# Antibody side chains at a Paenibacillus AraC/XylS-type domain

This site posed a mixed chemical problem: its largely helical surface interspersed nonpolar side chains with charged ones, many of them arginines. A binder had to cover the former without leaving buried charges unpaired. The target was an HTH araC/xylS-type domain-containing protein from Paenibacillus, possibly a single domain of it, and the binder was an antibody Fv. All structures and binding changes described here were computed, not observed.

Target sequence: MTGQSSLRRSIEQSVVPALSARDRFRLVIRYMEDNMGEKLTRQQLAGLLFLHPSYFNRAFKQVYGMSSIQMLRTLRLRRAVQLLEESDHTLEQIAAACGFGEANYFNKVFKERAGQTPGEYRNRMNLNRSVNE

Starting design: VH: EVQLVESGGGLVQPGGSLRLSCAASGFSIEYFPIHWVRQAPGKGLEWVASIDPFFSLTYYADSVKGRFTISADTSKNTAYLQMNSLRAEDTAVYYCARPDNPDVKRGFAYWGQGTLVTVSS VL: DIQMTQSPSSLSASVGDRVTITCRASQSIGNSLAWYQQKPGKAPKLLIYSASTLQSGVPSRFSGSRSGTDFTLTISSLQPEDFATYYCQQYGGTPIITFGQGTKVEIK

Co-folded model of the target and the binder:
Amino acid sequence: MTGQSSLRRSIEQSVVPALSARDRFRLVIRYMEDNMGEKLTRQQLAGLLFLHPSYFNRAFKQVYGMSSIQMLRTLRLRRAVQLLEESDHTLEQIAAACGFGEANYFNKVFKERAGQTPGEYRNRMNLNRSVNE
Amino acid sequence: EVQLVESGGGLVQPGGSLRLSCAASGFSIEYFPIHWVRQAPGKGLEWVASIDPFFSLTYYADSVKGRFTISADTSKNTAYLQMNSLRAEDTAVYYCARPDNPDVKRGFAYWGQGTLVTVSS
Amino acid sequence: DIQMTQSPSSLSASVGDRVTITCRASQSIGNSLAWYQQKPGKAPKLLIYSASTLQSGVPSRFSGSRSGTDFTLTISSLQPEDFATYYCQQYGGTPIITFGQGTKVEIK
């Protein structure tokens, strides 16, 4: 159960030839979710499946419709939304926990995708909760 | 390969309801906004509604606000357009579409083939 | 809301002609404009996004340009397969999306 049950070890030790590309890439997604606070590179992610980065990038995009790095950014934003809704963490704490580093960069990336700042988003969700309660 | 397939169109009386489906394959709708665009016979394209399931945000054109509801079921990889209080001017081919990238600052690279809704007495 | 005024509503041209179609936005949208081609009975096909960026797989005879709030789609040498209706679309007025009325290109 210990080191051999890790997601990374499970991927490295897979000998089942019937695993689809989707099933293998879902393990990479889980790795991203579990480790998003760390710096993750295309080379590291491709290495999880023993693939060359160029092939990994093409195959990953064929399955998900976006690059692995774009997916990582998307997953970080999803975790940030969860923390904005479910906690009283500061924007600095959320940025660090999700792997954005500084709050200023987090604000920029979040606003670029969501069309509003994380603070505006949180205020809107709190008002909606009060109305629906 | 990215595909979008609309279904659920048909003939309905004014004041009636229909639910359209947009079944997605080749990507997960959890990560992409989905848009509905309609085209009345012989007319141009009109944006109807958008959903970004990622931020739980929905947007509607003024012409349908309060009557139409867009939703998504990520477990079925399908978006829906619930259309209530239908009017004759809602008669159109309904397309679902998606951008190439989840950023909202781009056009729609992928379209379904459309489903026809006819609202007539 | 941002209105898109597309002109002309239709035009006739011969194979080999240079064709231009224009859209004017009622307010600034930067480069947040796309062009689509639609043939009868088919879904629209994205040609150009960000005002001037050619979508993958689109022939180089198609080009887009911007001058302020005026946008132009150019077909440098019209081919028989370019007979279609063309639409512009703005996406700069987040979250609202607006299409032009369309331009039908007919071959003489």
């Amino acid at each position: 159960m210990t080191g051999q049950s890790s997601l990374r070890r499970s991927i490295e030790q897979s000998v089942v030839p019937a695993l689809s590309a989707r099933d293998r890439f879902r393990l990479v997604i889980r790795y991203m979710e579990d480790n998003m606070g760390e710096k993750l590179t295309r080379q590291q992610l491709a290495g999880l499946l023993f693939l060359h980065p160029s092939y990994f990038n093409r195959a990953f995009k064929q399955v998900y419709g976006m690059s692995s790095i774009q997916m990582l950014r998307t997953l970080r934003l999803r975790r940030a939304v969860q923390l904005l809704e479910e906690s009283d963490h500061t924007l600095e704490q959320i940025a660090a926990a999700c792997g954005f580093g500084e709050a200023n960069y987090f604000n920029k990336v979040f606003k670029e995708r969501a069309g509003q700042t994380p603070g505006e988003y949180r205020n809107r969700m709190n008002l909606n909760r009060s109305v629906n309660e | 390969e990215v595909q979008l397939v609309e279904s659920g169109g048909g003939l309905v009386q004014p004041g009636g309801s229909l639910r359209l489906s947009c079944a997605a394959s080749g990507f997960s709708i959890e990560y992409f906004p989905i848009h509905w665009v309609r085209q009345a016979p012989g007319k141009g394209l009109e944006w109807v509604a958008s959903i970004d399931p990622f931020f739980s945000l929905t947007y509607y054109a003024d012409s349908v606000k309060g009557r139409f509801t867009i939703s998504a079921d990520t477990s079925k990889n399908t978006a829906y357009l619930q259309m209530n209080s239908l009017r004759a001017e809602d008669t159109a081919v309904y397309y679902c579409a998606r951008p190439d990238n989840p950023d909202v600052k781009r056009g729609f690279a992928y379209w379904g083939q459309g489903t026809l809704v006819t609202v007539s007495s | 809301d941002i209105q898109m005024t597309q002109s002309p509503s239709s035009l006739s041209a011969s194979v080999g002609d240079r064709v231009t179609i224009t859209c004017r936005a009622s307010q600034s949208i930067g480069n947040s404009l796309a062009w689509y081609q639609q043939k009868p009975g088919k879904a629209p096909k994205l040609l150009i996004y960000s005002a001037s960026t050619l979508q993958s797989g689109v022939p180089s005879r198609f080009s887009g340009s911007r001058s302020g709030t005026d946008f132009t789609l150019t077909i440098s040498s019209l081919q028989p397969e370019d007979f279609a209706t063309y639409y512009c679309q703005q996406y700069g007025g987040t979250p609202i999306i607006t299409f032009g009325q369309g331009t039908k290109v007919e071959i003489k």

Numbering runs sequentially along each chain. H: and L: mark the antibody's heavy and light chains, and target residues have no prefix. Each candidate was made from, and compared with, the best design so far, called the working design.

## H:Gly26 to Tyr, H:Tyr31 to Gln and H:Phe32 to Tyr

In CDR-H1, H:Gly26 grazed the stretch from Gln62 to Gly65, H:Tyr31 packed against Met66, Met71 and Thr74, and H:Phe32 covered Gly65 and Met66. Our model estimated that replacing all three diminished binding. No reliable pose emerged, and the loss could not be assigned to any one replacement.

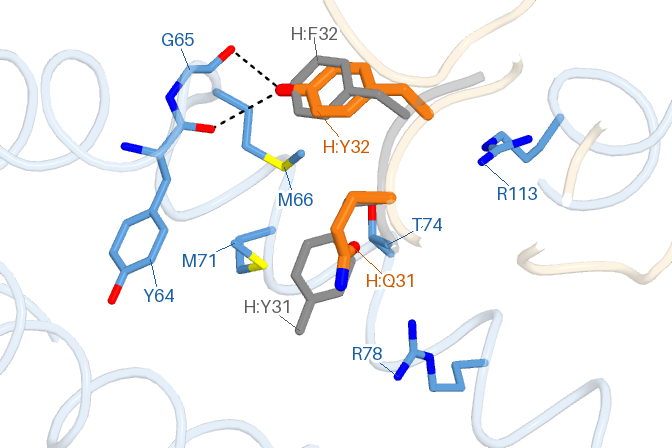
H:Tyr31 to Gln and H:Phe32 to Tyr near Met66, Met71 and Thr74, with old side chains gray, new ones orange and target residues blue. Dashes in these pictures mark polar contacts in a single prediction; some don't hold up in repeat predictions, and the text doesn't count them.

## H:Tyr31 to Gln, H:Phe54 to Trp and H:Phe55 to Ile

This candidate altered H:Tyr31 and two CDR-H2 residues. H:Phe54 had contacted Thr74, Leu77, Arg78 and Arg113, and H:Phe55 had contacted Val81, Phe110, Arg113 and Ala114. The variant was predicted to bind less strongly than the working design. Its pose was uncertain, leaving the individual effects unresolved.

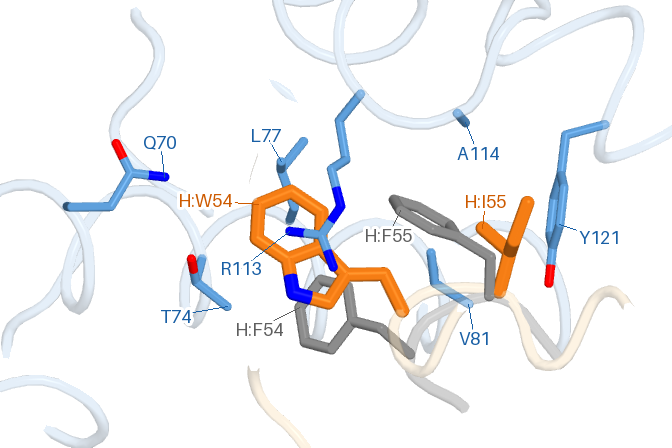
H:Phe54 to Trp and H:Phe55 to Ile, laid onto the earlier pose near Leu77, Val81 and Arg113.

## H:Tyr31 to Arg

The ring lying on Met66, Met71 and Thr74 was exchanged for a flexible cation. Predicted recognition of the target was poorer, and no dependable pose was found. A positive charge probably suited this methionine-rich patch badly, especially with target arginines nearby.

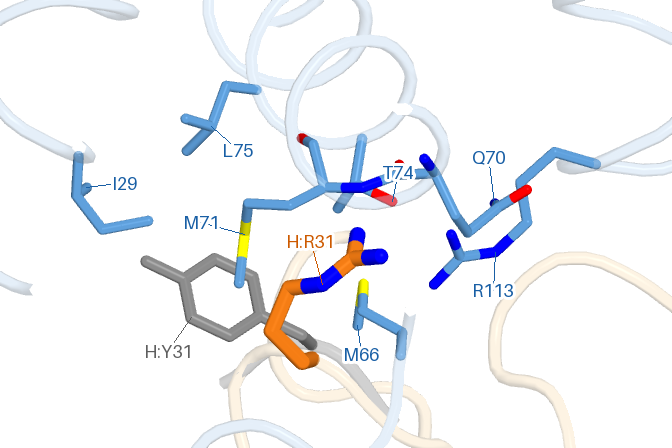
H:Tyr31 to Arg, laid onto the earlier pose near Met66, Met71 and Thr74.

## H:Phe54 to Asp

An acid replaced the ring that touched Thr74, Leu77, Arg78 and Arg113. The computed binding outlook was negative, with no convincing pose. Although aspartate can pair with arginine, the cost of stripping water from its charge beside Leu77 may have outweighed any attraction.

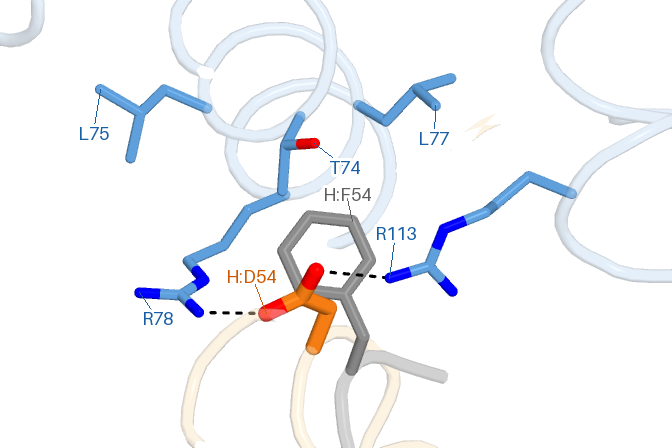
H:Phe54 to Asp among Thr74, Leu77, Arg78 and Arg113.

## H:Tyr31 to Ala

The side chain covering Met66, Met71 and Thr74 was cut to a methyl group. Our model estimated that this weakened binding, and it could not place the antibody reliably. Because alanine added neither charge nor bulk, the result suggested that the tyrosine's own packing mattered.

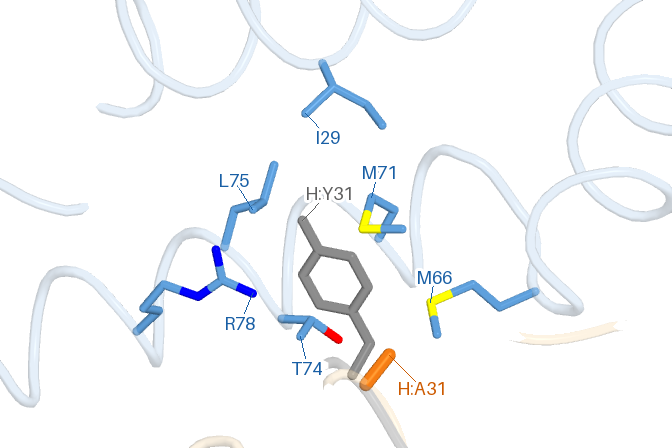
H:Tyr31 to Ala beside Met66, Met71 and Thr74.

## H:Phe55 to Met, H:Val104 to Lys and H:Lys105 to Arg

H:Phe55 lay against Val81, Phe110, Arg113 and Ala114. In CDR-H3, H:Val104 only brushed Arg113, and H:Lys105 had no persistent contact. The variant was predicted to bind more strongly and became the working design.

H:Met55 packed against Leu77, Val81, Phe110 and Arg113, and H:Lys104 against Glu112. H:Arg105 contacted Glu112, Arg113 and Gly115, forming a backbone-to-backbone hydrogen bond with Glu112. H:Asp103 gained a similar bond with Arg113, and H:Pro102 met Met66. Methionine's flexibility and closer pairing of the backbones were both plausible contributors, but no replacement was isolated.

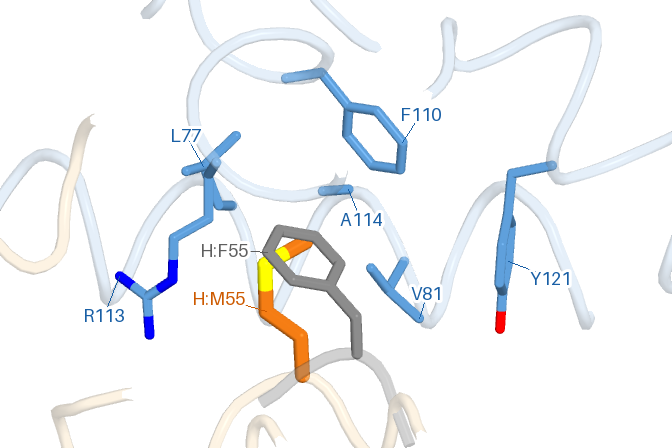
H:Phe55 to Met near Leu77, Val81, Phe110 and Arg113.

## H:Phe54 to His

H:Phe54, now resting on Thr74, Leu75 and Arg78, was exchanged for a smaller, polar ring. Predicted recognition was essentially intact, and the working design was retained. Histidine kept those contacts and hydrogen-bonded to Arg78 and the Thr74 backbone, while H:Arg105 reached Ala114. The new bonds may only have repaid the cost of burying polar atoms.

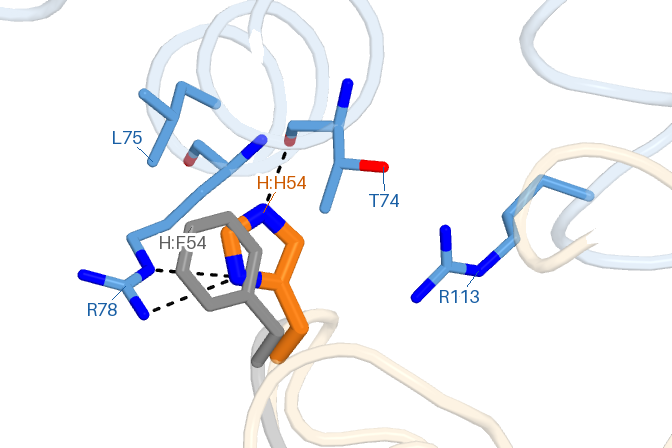
H:Phe54 to His beside Thr74, Leu75 and Arg78.

## H:Leu57 to Gln

H:Leu57 in CDR-H2 had packed against Ala114 and Tyr121. With glutamine there, the computed binding outlook was positive, and the replacement was carried forward.

Glutamine itself held no stable contact. H:Phe54 gained Val81, Phe110 and Ala114 but left Thr74, H:Met55 left Val81, and H:Tyr31 lost a backbone hydrogen bond to Arg113. The loop may have settled more favorably, although these mixed changes did not clearly explain the gain.

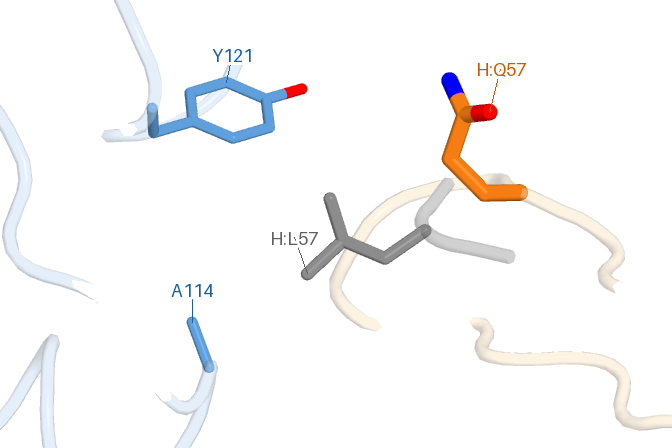
H:Leu57 to Gln near Ala114 and Tyr121.

## L:Ser32 to Tyr

L:Ser32 in CDR-L1 had no lasting contact with the target. Our model estimated that tyrosine left binding about unchanged, and it was not adopted. The ring merely skimmed Lys111 and Gly115, probably burying too little surface to matter.

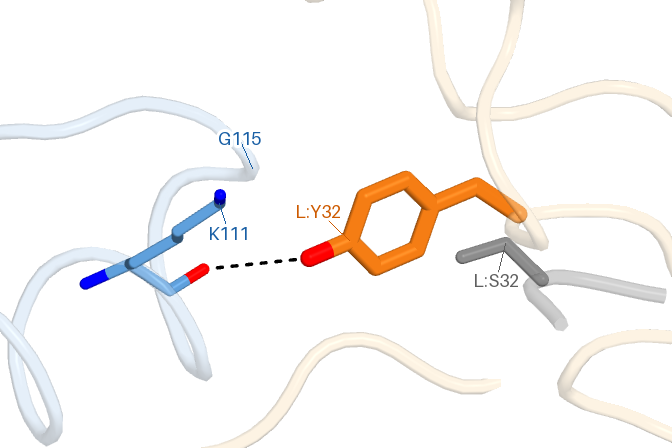
L:Ser32 to Tyr near Lys111 and Gly115.

## H:Phe54 to Val

By this stage H:Phe54 contacted Leu77, Val81, Phe110, Arg113 and Ala114. The valine variant was predicted to bind far more strongly and became the working design.

Valine packed against Thr74, Arg78 and Arg113. H:Met55 regained Leu77 and Val81, and H:Tyr31 recovered its backbone hydrogen bond to Arg113. Contacts of H:Met55 with Tyr121 and H:Arg105 with Ala114 were lost. The phenyl ring had apparently competed with methionine for one hydrophobic patch, whereas compact valine left it room without introducing a charge.

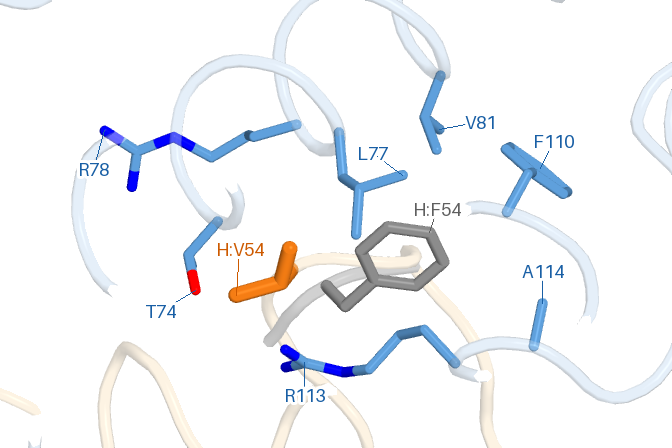
H:Phe54 to Val among Thr74, Leu77, Arg78, Val81 and Arg113.

## L:Pro95 to Glu

L:Pro95 in CDR-L3 made no regular contact with the target. With glutamate there, predicted recognition was about the same, and proline was kept. Glutamate formed a salt bridge with Arg124, but such a pair at the rim probably gained little over contact with water.

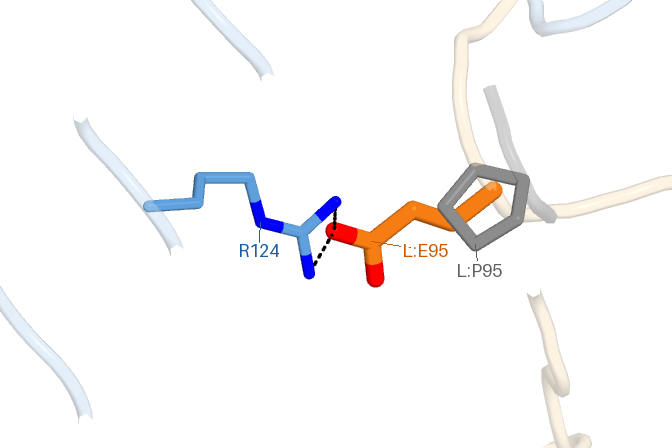
L:Pro95 to Glu near Arg124.

## H:Ser28 to Asn, L:Thr94 to Ile and L:Pro95 to Glu

H:Ser28 lightly touched Arg22, Val63 and Tyr64, L:Thr94 rested on Gly115, and L:Pro95 stood free of the target. The computed binding outlook was neutral, so none of the replacements was kept. H:Asn28 packed against Tyr64, L:Ile94 met Gln116, and L:Glu95 again paired with Arg124. These peripheral contacts seemed to add little in combination.

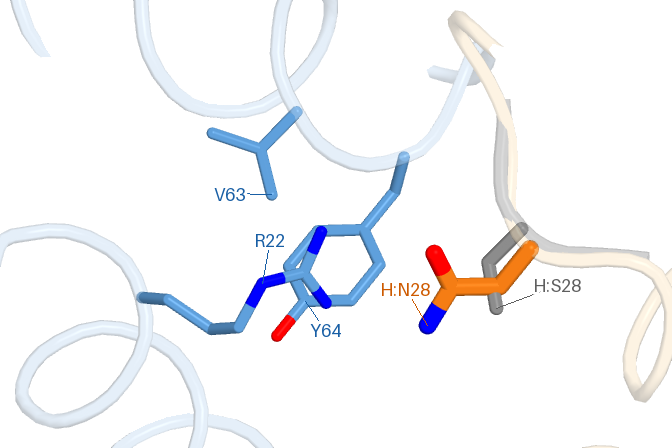
H:Ser28 to Asn near Arg22, Val63 and Tyr64.

## H:Tyr31 to Ser

H:Tyr31 now packed against Tyr64, Met71 and Thr74 and made a backbone hydrogen bond to Arg113. Our model estimated that serine greatly diminished binding, and no credible pose remained. As with alanine and arginine, the likely cause was loss of the aromatic ring, for which a small hydroxyl-bearing side chain could not compensate.

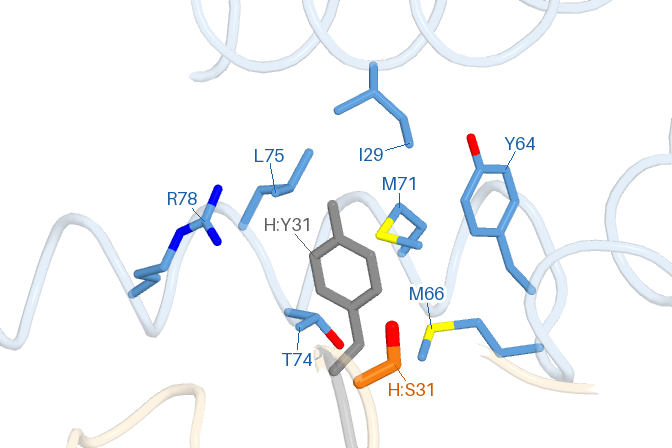
H:Tyr31 to Ser, laid onto the earlier pose near Tyr64, Met71 and Thr74.

## H:Met55 to Tyr, H:Gln57 to Glu and H:Lys104 to Asn

H:Met55 contacted Leu77, Val81, Phe110, Arg113 and Ala114, with a backbone hydrogen bond to Tyr121. H:Gln57 now touched Ala114, and H:Lys104 lay against Glu112. The variant was predicted to bind far less strongly and had no trustworthy pose. Crowding by tyrosine or the altered charges could have been responsible, but the effects were not separable.

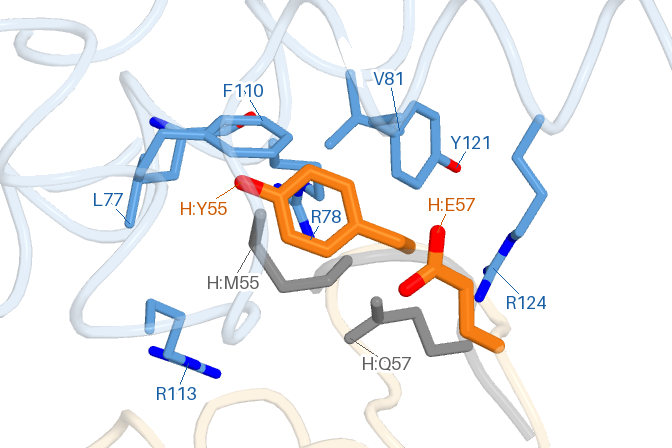
H:Met55 to Tyr and H:Gln57 to Glu, laid onto the earlier pose near Val81, Phe110 and Tyr121.

## H:Gly26 to Tyr, H:Lys104 to Leu and H:Arg105 to Ser

H:Gly26 brushed Lys61, Gln62, Tyr64 and Gly65. H:Lys104 packed against Glu112, whose backbone was hydrogen-bonded to that of H:Arg105. Predicted recognition was poorer in this variant, and it was set aside.

H:Tyr26 remained marginal, H:Leu104 only grazed Arg73 and Glu112, and H:Ser105 lost steady contact. The H:Tyr31 bond to Arg113 disappeared, and CDR-H2 shifted its packing. A looser hold on Glu112 was a plausible cause, though it was not isolated.

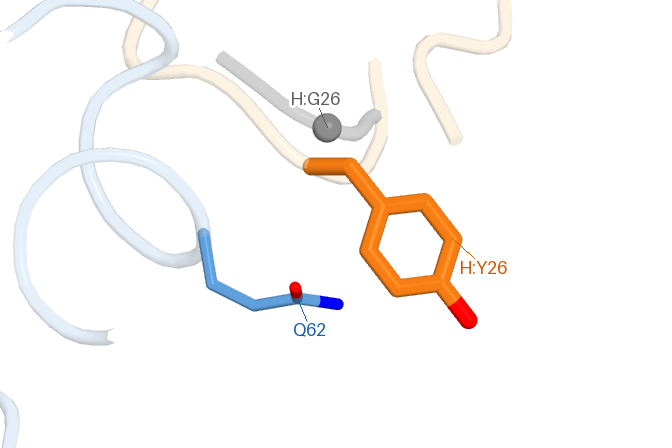
H:Gly26 to Tyr near Gln62.

## H:Ser28 to Arg

H:Ser28 made only glancing contact with Arg22, Val63 and Tyr64. With arginine, the computed binding outlook was neutral, and serine was retained. Arginine packed against Tyr64, but the salt bridge between H:Glu30 and Arg78 was lost, perhaps cancelling the benefit.

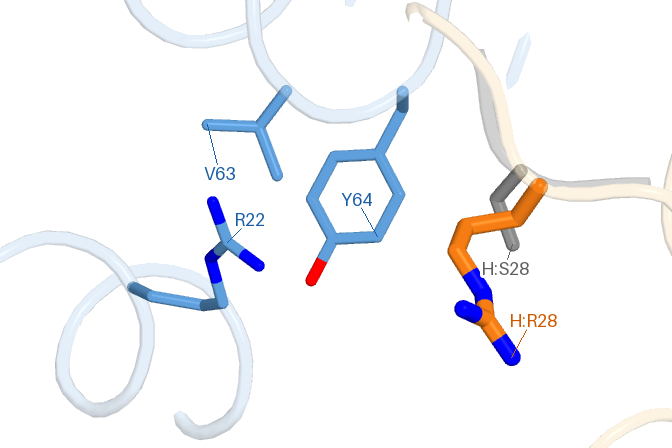
H:Ser28 to Arg near Arg22, Val63 and Tyr64.

## The best design and the target's preferences

The best design carried H:Phe54 to Val, H:Phe55 to Met, H:Leu57 to Gln, H:Val104 to Lys and H:Lys105 to Arg. It was predicted to bind far better than the starting design, and its interface was modelled with confidence.

Final design: VH: EVQLVESGGGLVQPGGSLRLSCAASGFSIEYFPIHWVRQAPGKGLEWVASIDPVMSQTYYADSVKGRFTISADTSKNTAYLQMNSLRAEDTAVYYCARPDNPDKRRGFAYWGQGTLVTVSS VL: DIQMTQSPSSLSASVGDRVTITCRASQSIGNSLAWYQQKPGKAPKLLIYSASTLQSGVPSRFSGSRSGTDFTLTISSLQPEDFATYYCQQYGGTPIITFGQGTKVEIK

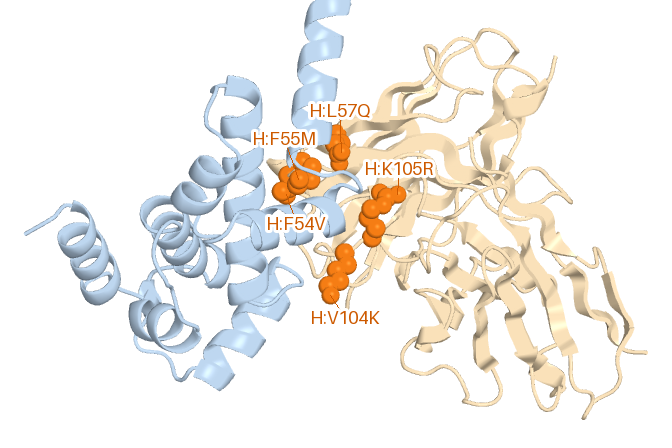
The final complex, with the target pale blue, the binder pale orange and side chains that differ from the start as orange spheres.

The predictions favored a heavy-chain interface with aromatic H:Tyr31 on Tyr64, Met71 and Thr74, beside H:Phe32 on Gly65 and Met66. In CDR-H2 they favored compact, uncharged H:Val54 next to flexible, hydrophobic H:Met55 on Leu77, Val81 and Phe110, with neutral, polar H:Gln57 at the edge. Long, basic H:Lys104 and H:Arg105, supported only by combined replacements, accompanied backbone pairing with Glu112 and Arg113. Three acids, never varied, met target arginines: H:Glu30 paired with Arg78, H:Asp52 with Arg113 and H:Asp103 with Arg73.

The predictions argued against removing the ring of H:Tyr31, placing an acid or keeping a bulky ring at H:54, and expecting much from added contacts at the rim.